# Minibinder edits against a cupin type-2 domain-containing protein

The target was a cupin type-2 domain-containing protein from Actinomycetota.

Target sequence: MTEPADAHRTIRLGPRQTLTVLSSTPDALELECVWQPGTPPPTHWHPTQHEHFDVLEGELTVVLDGDQRVLAAGDALDIPPRTAHRMWNAGSDPCRASWTVRPAERTEELFRTMARRPGPLAKLGVLWRFRNELRLGSPRR

Starting binder sequence: MSEKEKEEEELRKELLELLKSMGFDMTEEDLKAMMVWFFGEDPYSLSPADVKRLSKTVRRHKRR

Backbone model:
């Protein structure tokens, strides 16, 4: 019934991806994420941040440096900085995982900004603004 | 080629140029995925002119 409290901690990145912020400090952003079934996102990488995932329920498909895997409940994944990756739920049921970003930097701000559903041009500006947290494509220059 | 298809092709070219100028080394497959994930099914909500203006801003900021 009290939707406002959940809305303050919940970030809806799109119809397929909902985040719950569990902890946010300079050292780490700790999230729980639910992926609905969907299609692959663009490849991306992080210049300085390490990511850790623990799959809690369902299955998550991951491509990491071109190697595709399916992670199931109980599986974990570490993504070092400057490592091209993408992940999505290729199955038919929701997937839930814990997700930790270290250091946090401005990543929570990036997610909340995107969740406001800025127009497409503004989204491109957000990608430019937050290029130290997230870059599309691969890190090889 | 329809008017819609011509506008979509021009937009894609401008987007690819912008993204490259931002330092995003993307494949065509990544661009396609971005269009779905970021913009959904309304590619006409962007114009090539708007993308071009943002490209100029990015280049000025980068100043090599």
């Amino acid at each position: 019934m009290t939707e406002p409290a959940d809305a303050h901690r919940t970030i809806r990145l799109g119809p397929r991806q909902t985040l719950t912020v569990l902890s946010s400090t300079p050292d780490a952003l700790e999230l729980e994420c639910v992926w609905q079934p969907g299609t692959p996102p663009p490849t991306h990488w992080h210049p300085t941040q390490h990511e850790h995932f623990d799959v809690l329920e369902g299955e998550l498909t991951v491509v990491l440096d071109g190697d595709q895997r399916v992670l199931a409940a109980g599986d974990a994944l570490d993504i070092p900085p400057r490592t091209a990756h993408r992940m999505w739920n290729a199955g038919s049921d929701p997937c839930r995982a814990s997700w930790t970003v270290r250091p946090a930097e401005r990543t929570e701000e990036l997610f909340r900004t995107m969740a406001r559903r800025p127009g497409p041009l503004a989204k491109l500006g957000v990608l430019w603004r937050f290029r130290n947290e997230l870059r599309l494509g691969s890190p090889r220059r | 080629m329809s008017e819609k298809e011509k506008e979509e092709e021009e937009l894609r070219k401008e987007l690819l140029e912008l993204l490259k100028s931002m330092g995003f080394d993307m494949t065509e497959e990544d661009l396609k995925a971005m269009m779905v994930w970021f913009f959904g099914e309304d590619p006409y909500s962007l114009s090539p002119a708007d993308v071009k203006r943002l490209s100029k801003t990015v280049r000025r900021h980068k100043r090599r």

All structures and binding outcomes described here were computed, and none was measured.

## 1. Mutant D25N

D25N left predicted binding essentially unchanged. In a binder loop, D25 formed a backbone-to-backbone hydrogen bond with target S138, and N25 did the same. A main-chain bond does not require a particular side chain, which probably explains why losing the charge mattered little. The starting design remained the parent.

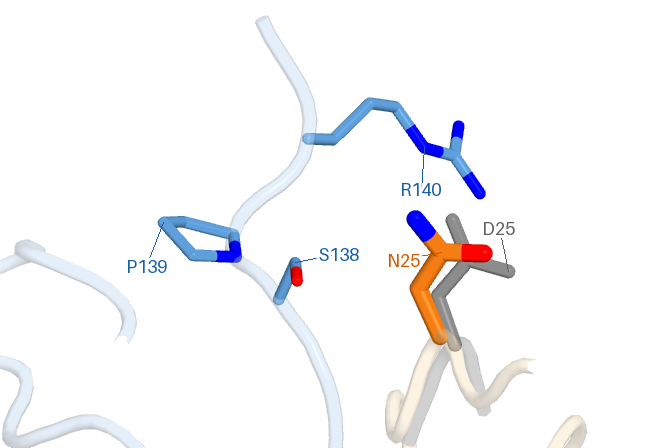
D25N near target S138, P139 and R140, with the old side chain in gray, the new one in orange and target residues in blue. Throughout, dashed lines are the polar contacts of just the one model drawn; the text follows the consensus of the predictions, so the two can differ.

## 2. Mutant L18Y/V36T/W37V

L18Y/V36T/W37V was predicted to bind far worse, and no reliable complex was obtained. In the parent, L18 of helix 1 lay against target L124. In helix 2, V36 grazed target T39, while W37 covered target P40, P41 and P42 and hydrogen-bonded to the backbone of T39 and P40. Valine cannot make side-chain hydrogen bonds, and tyrosine may have crowded L124, but the effects could not be separated. The edits were discarded.

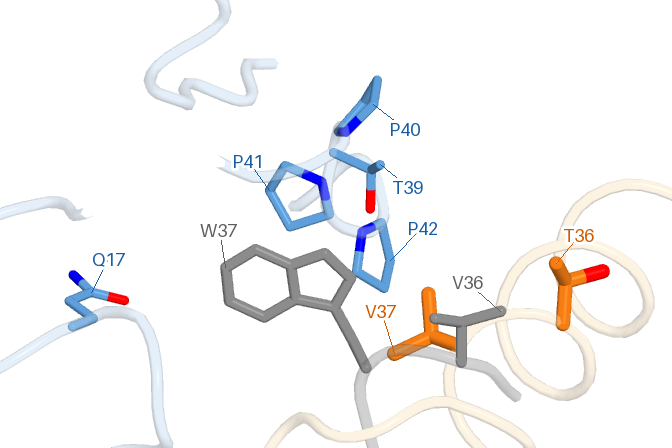
W37V and V36T with target Q17, T39, P40, P41 and P42.

## 3. Mutant F38L

F38L was predicted to weaken binding. F38, in helix 2, had rested against target P42, M114 and L127. L38 kept the backbone hydrogen bond to target K123 but settled against P120, K123 and L124 instead. Binder W37 also moved, leaving the target's P40–P42 prolines for M114 and K123. The smaller leucine apparently could not fill the space occupied by the ring, and the parent kept F38.

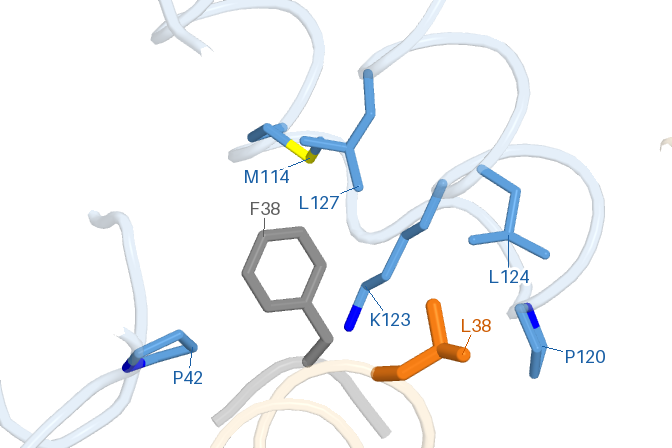
F38L among target P42, M114, P120, K123, L124 and L127.

## 4. Mutant W37N

With W37N, the modelled interaction got stronger. The helix 2 asparagine gave up the tryptophan's packing against target P40–P42, but hydrogen-bonded to T39 and the backbone of P40. Nearby, binder F39 exchanged its packing against target K123 for a backbone hydrogen bond, and binder M34 lost contact with target P42. A compact amide may satisfy this loop's polar groups without having to accommodate a bulky ring. This mutant became the parent.

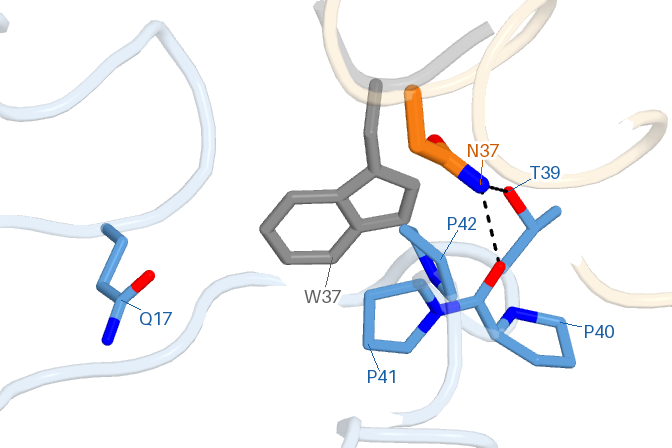
W37N beside target Q17, T39, P40, P41 and P42.

## 5. Mutant N37D/F39L/V58Q

N37D/F39L/V58Q was predicted to bind worse than the new parent. D37 touched target P41 but lost the hydrogen bonds to T39 and P40, consistent with aspartate lacking a side-chain donor. In the following binder loop, L39 retained target P120 but lost L124 and the bond to K123. Q58 in helix 3 still met target W128, although binder H61 lost a hydrogen bond to target R131. No single edit could be blamed, and none was kept.

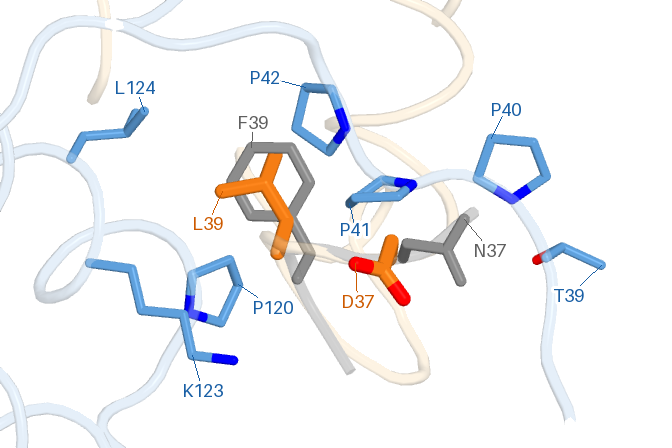
F39L and N37D with target T39, P40–P42, P120, K123 and L124.

## 6. Mutant L46F

The single edit L46F made the modelled interaction much weaker. From the loop before helix 3, L46 had fitted against target P120, L121 and L124, whereas F46 reached only K123. Binder L15 also lost target L124, and N37 lost its bonds to target T39 and P40. New contacts from binder D30 and M34 to target P42 did not compensate. The rigid ring probably fitted this nonpolar patch poorly, so L46 stayed.

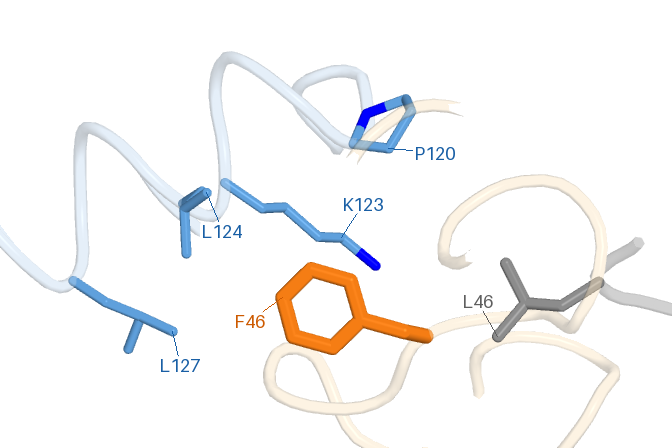
L46F with target P120, K123, L124 and L127, the old binder being superimposed on the new pose.

## 7. Mutant D25N

D25N, now on the parent carrying N37, again made no appreciable difference to predicted binding. The loop's main-chain hydrogen bond to target S138 persisted, supporting the view that either side chain served here. The parent was unchanged.

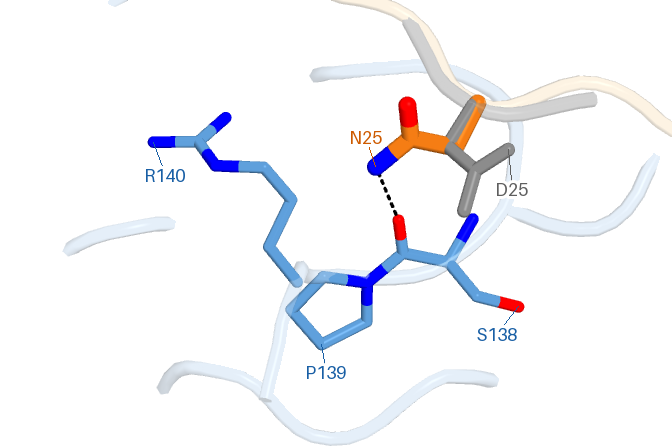
D25N alongside target S138, P139 and R140.

## 8. Mutant H61W

H61W was predicted to bind worse. In helix 3, H61 had contacted target W128 and hydrogen-bonded to R131. The tryptophan spread across target L124, G125 and W128 but lacked the R131 bond. Binder L15 and L18 both lost target L124, and N37 lost its bond to target T39. The larger ring seemed to win its contacts by displacing helix 1, and the edit was dropped.

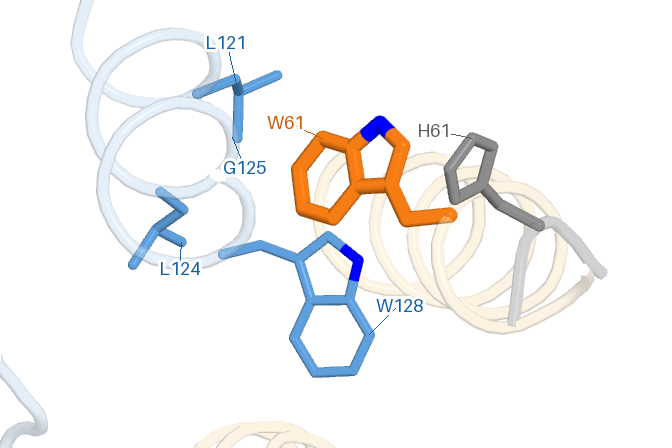
H61W with target L121, L124, G125 and W128, showing the old binder overlaid on the new pose.

## 9. Mutant F24W/A33L/L46E

For F24W/A33L/L46E, predicted binding was far weaker, and the binder could not be placed with confidence. In the parent, loop residue F24 lay against target L127, R135 and L136, and A33 of helix 2 sat against target P41 and P42. Enlarging either could have caused crowding, while E46 introduced a charge where leucine had met target P120, L121 and L124. These explanations could not be distinguished, and the parent was retained.

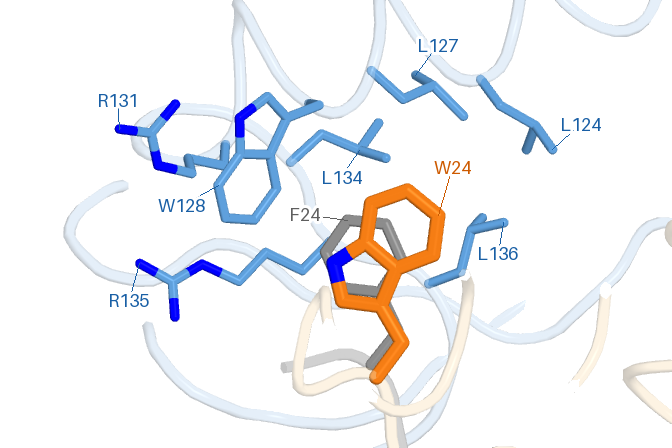
F24W with target L124, L127, W128, R131, L134, R135 and L136.

## 10. Mutant N37D/L46Y/L54K

N37D/L46Y/L54K was predicted to weaken binding greatly, and the binder shifted on the target. D37 lost the asparagine's hydrogen bonds and only brushed target P42 and K123. Neither Y46 nor K54, in helix 3, held a lasting contact, although both parent leucines had touched target L124. Binder L15 and L18 left L124 too, and F38 moved from target M114 toward P120 and L124. Disrupting the leucine cluster was a plausible cause, though not an isolated one. The mutant was set aside.

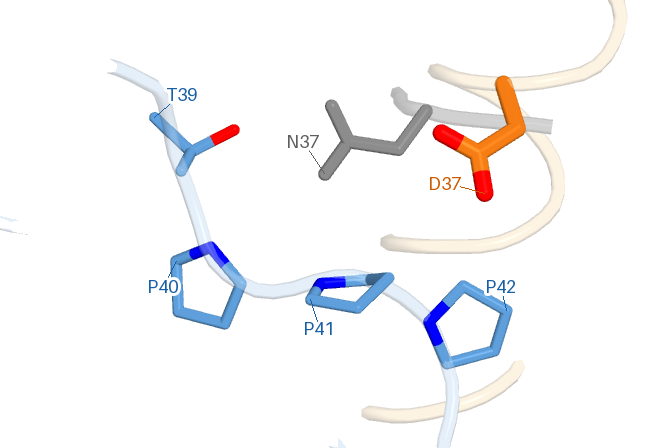
N37D next to target T39, P40, P41 and P42.

## 11. Mutant F24H/D30E/A33S

F24H/D30E/A33S was predicted to bind about as well as the parent. H24 preserved the ring contacts with target L127, R135 and L136 and added hydrogen bonds to the L127 and L136 backbone. In helix 2, E30 lost the aspartate's bonds to target T43, and S33 lost target P41 and P42. Binder N37 also lost its hydrogen bonds, while M22 gained target L127 and M34 gained target P42. Gains and losses may have cancelled, and the edits were not carried forward.

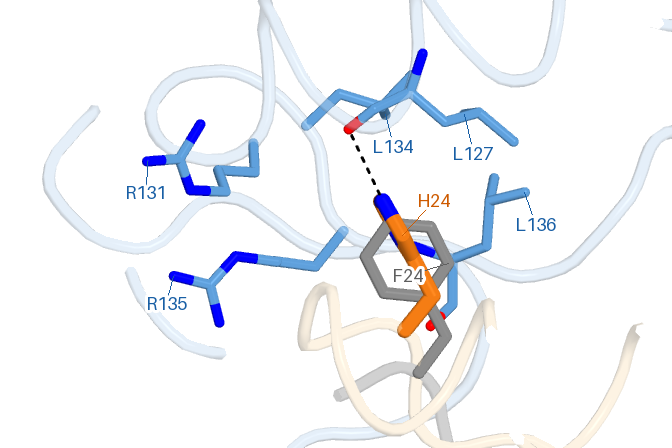
F24H among target L127, R131, L134, R135 and L136.

## 12. Mutant F24Q/E29D/D30H

The modelled interaction became much weaker with F24Q/E29D/D30H. Q24 touched target R135 and bonded to the L136 backbone, but lacked the ring's packing against L127 and L136. In helix 2, the shorter D29 lost the salt bridge to target R86, and H30 lost the bonds to target T43. Binder A33 also left target P41 and P42. Because mutant 11 had tolerated losing the T43 and A33 contacts, the missing ring or salt bridge may have mattered more. None of the edits was adopted.

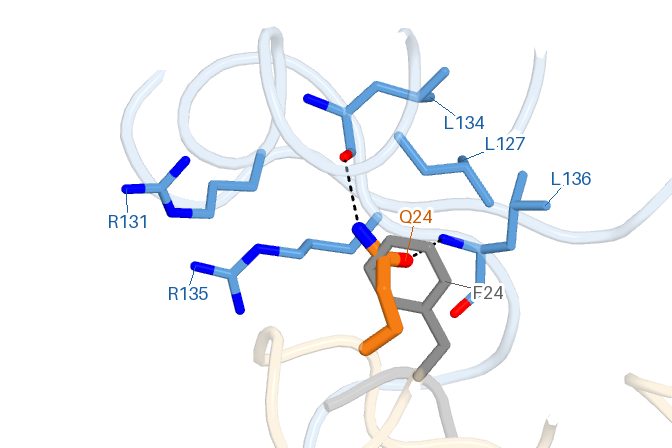
F24Q with target L127, R131, L134, R135 and L136.

## 13. Mutant F38L/F39H/V58L

F38L/F39H/V58L was predicted to bind much worse and yielded no dependable binding arrangement. The edits replaced the parent's phenylalanines, with F38 against target M114, K123 and L127 and F39 against P120 and L124, and enlarged V58 beside target W128. F38L had already been unfavorable alone, and a more polar histidine next to it may have added to the loss. The parent was kept.

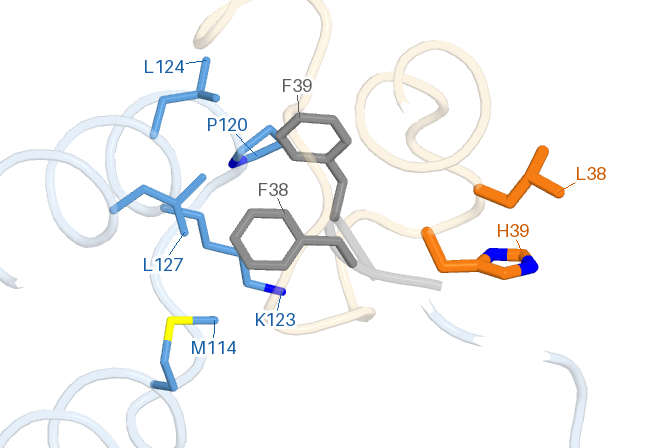
F38L and F39H with target M114, P120, K123, L124 and L127, the mutant being overlaid on the parent's pose.

## 14. Mutant S2T/D25N/L46M

S2T/D25N/L46M was predicted to strengthen binding. Position 2, at the binder's N-terminus, stayed clear of the target, and N25 kept the backbone bond to target S138. M46 touched the same target residues as the leucine: P120, L121 and L124. The contacts therefore did not explain the gain. Flexible methionine may have fitted the patch more closely, but it was not tested alone. All three edits passed into the new parent.

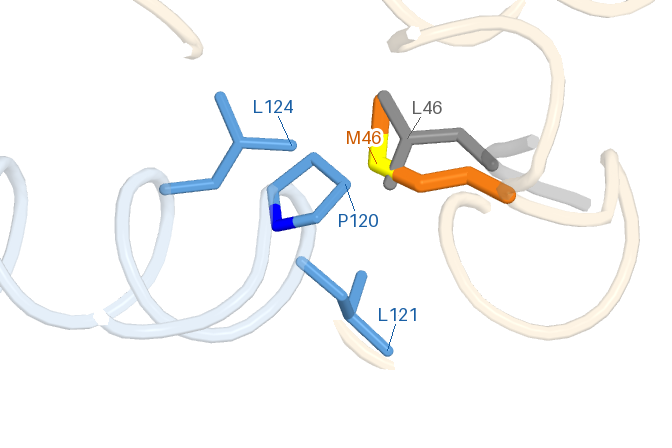
L46M against target P120, L121 and L124.

## 15. Mutant G40D/E41Y/H61V

Predicted binding fell sharply with G40D/E41Y/H61V. In the loop after helix 2, G40 had skimmed target K123 and E41 had skimmed target G119 and P120, but neither replacement stayed in contact. V61 lost target W128 and only just reached L121. Binder L18 lost target L124, F38 traded target L127 for P42, and N37 lost its bond to target T39. Replacing glycine may have strained the loop, though the other edits could also have been responsible. The mutant was discarded.

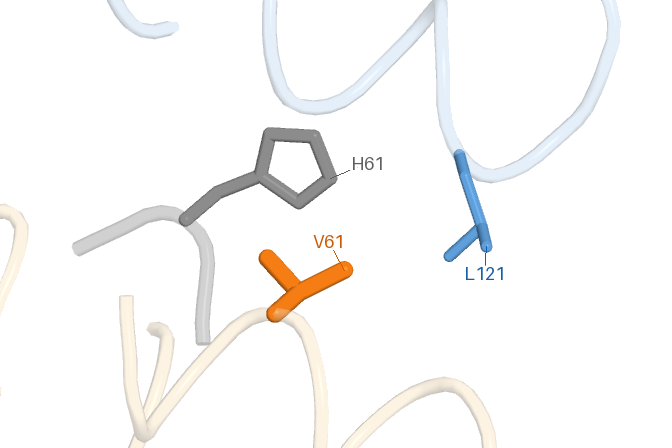
H61V near target L121, with the old binder superimposed on the new pose.

## 16. Mutant E29Q/S45D/K62L

E29Q/S45D/K62L was predicted to bind far worse, with the binder displaced from the parent's position. Neutral Q29 could not form the salt bridge to target R86. Loop residue D45 and helix 3 residue L62 lost marginal contacts with target P120 and W128, respectively. Binder L18 again left target L124, and N37 lost its hydrogen bonds. As in mutant 12, loss of the R86 bridge accompanied a large decline, although other edits were present both times. The parent stood.

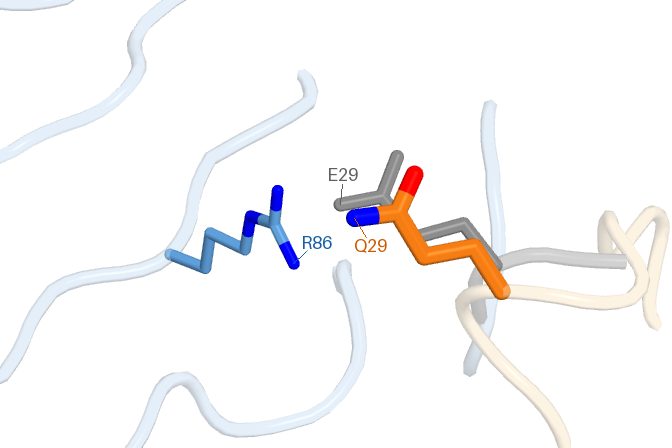
E29Q with target R86.

## 17. Mutant L19F/M26V/D42N

L19F/M26V/D42N made the modelled interaction stronger. L19 of helix 1 had made no consistent contact, whereas F19 reached target L124 and L136. In the binder's loops, V26 kept the methionine's contact with target L136, and N42 remained just within reach of target P120. Binder F24 lost target L127, and F39 lost its backbone bond to target K123. The added nonpolar contact from F19 was the likeliest source of the gain, but no mutant isolated it. All three edits were kept.

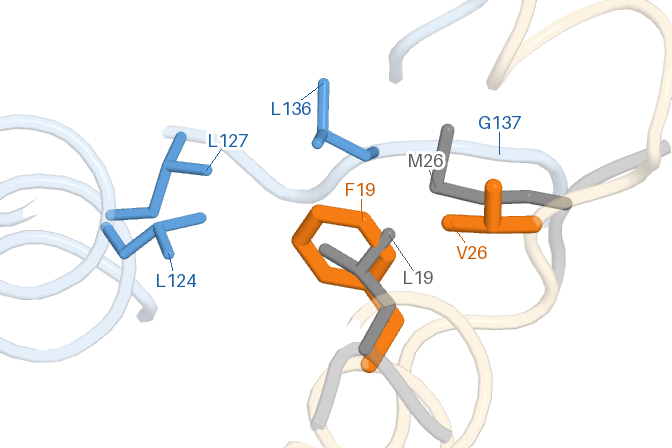
L19F and M26V with target L124, L127, L136 and G137.

## Final design and target preferences

Mutant 17 was the best design overall. It carried S2T/L19F/D25N/M26V/W37N/D42N/L46M, had a confidently modelled interface and was predicted to bind far better than the starting design.

Final binder sequence: MTEKEKEEEELRKELLELFKSMGFNVTEEDLKAMMVNFFGENPYSMSPADVKRLSKTVRRHKRR

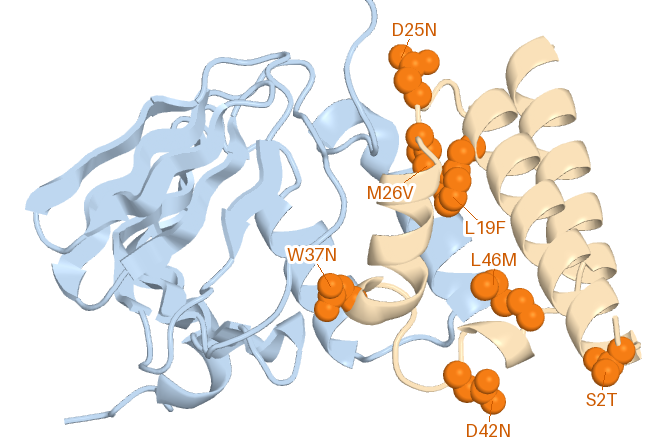
The final complex, with the target in pale blue, the binder in pale orange and side chains that differ from the start as orange spheres.

The predictions favored close nonpolar packing along the target's P120–W128 helix. Binder L15, L18, F19, F39 and L54 surrounded target L124, while M22 and V58 met W128. Position 38 was better served by phenylalanine than by leucine, and position 46 by methionine or leucine, facing target P120 and L121. At target R135 and L136, the favored designs placed a modestly sized ring at binder position 24, usually phenylalanine, with nonpolar F19, V26 and M34 also meeting L136.

At the polar edges, the predictions favored asparagine at binder position 37 for target T39 and P40, and glutamate at 29 for target R86, although the latter rested on combined edits. Position 25 bonded to target S138 through its backbone and accepted aspartate or asparagine. The bonds from binder D30 to target T43 appeared dispensable when other contacts were gained.

The clearest features to avoid were phenylalanine at 46, tryptophan at 61 and leucine at 38, each predicted to weaken binding on its own. Combined edits also argued, less firmly, against charged residues at 46 or 54, aspartate at 37, and replacing F39 or G40. Changes that pulled helix 1 away from target L124 consistently accompanied weaker predicted binding.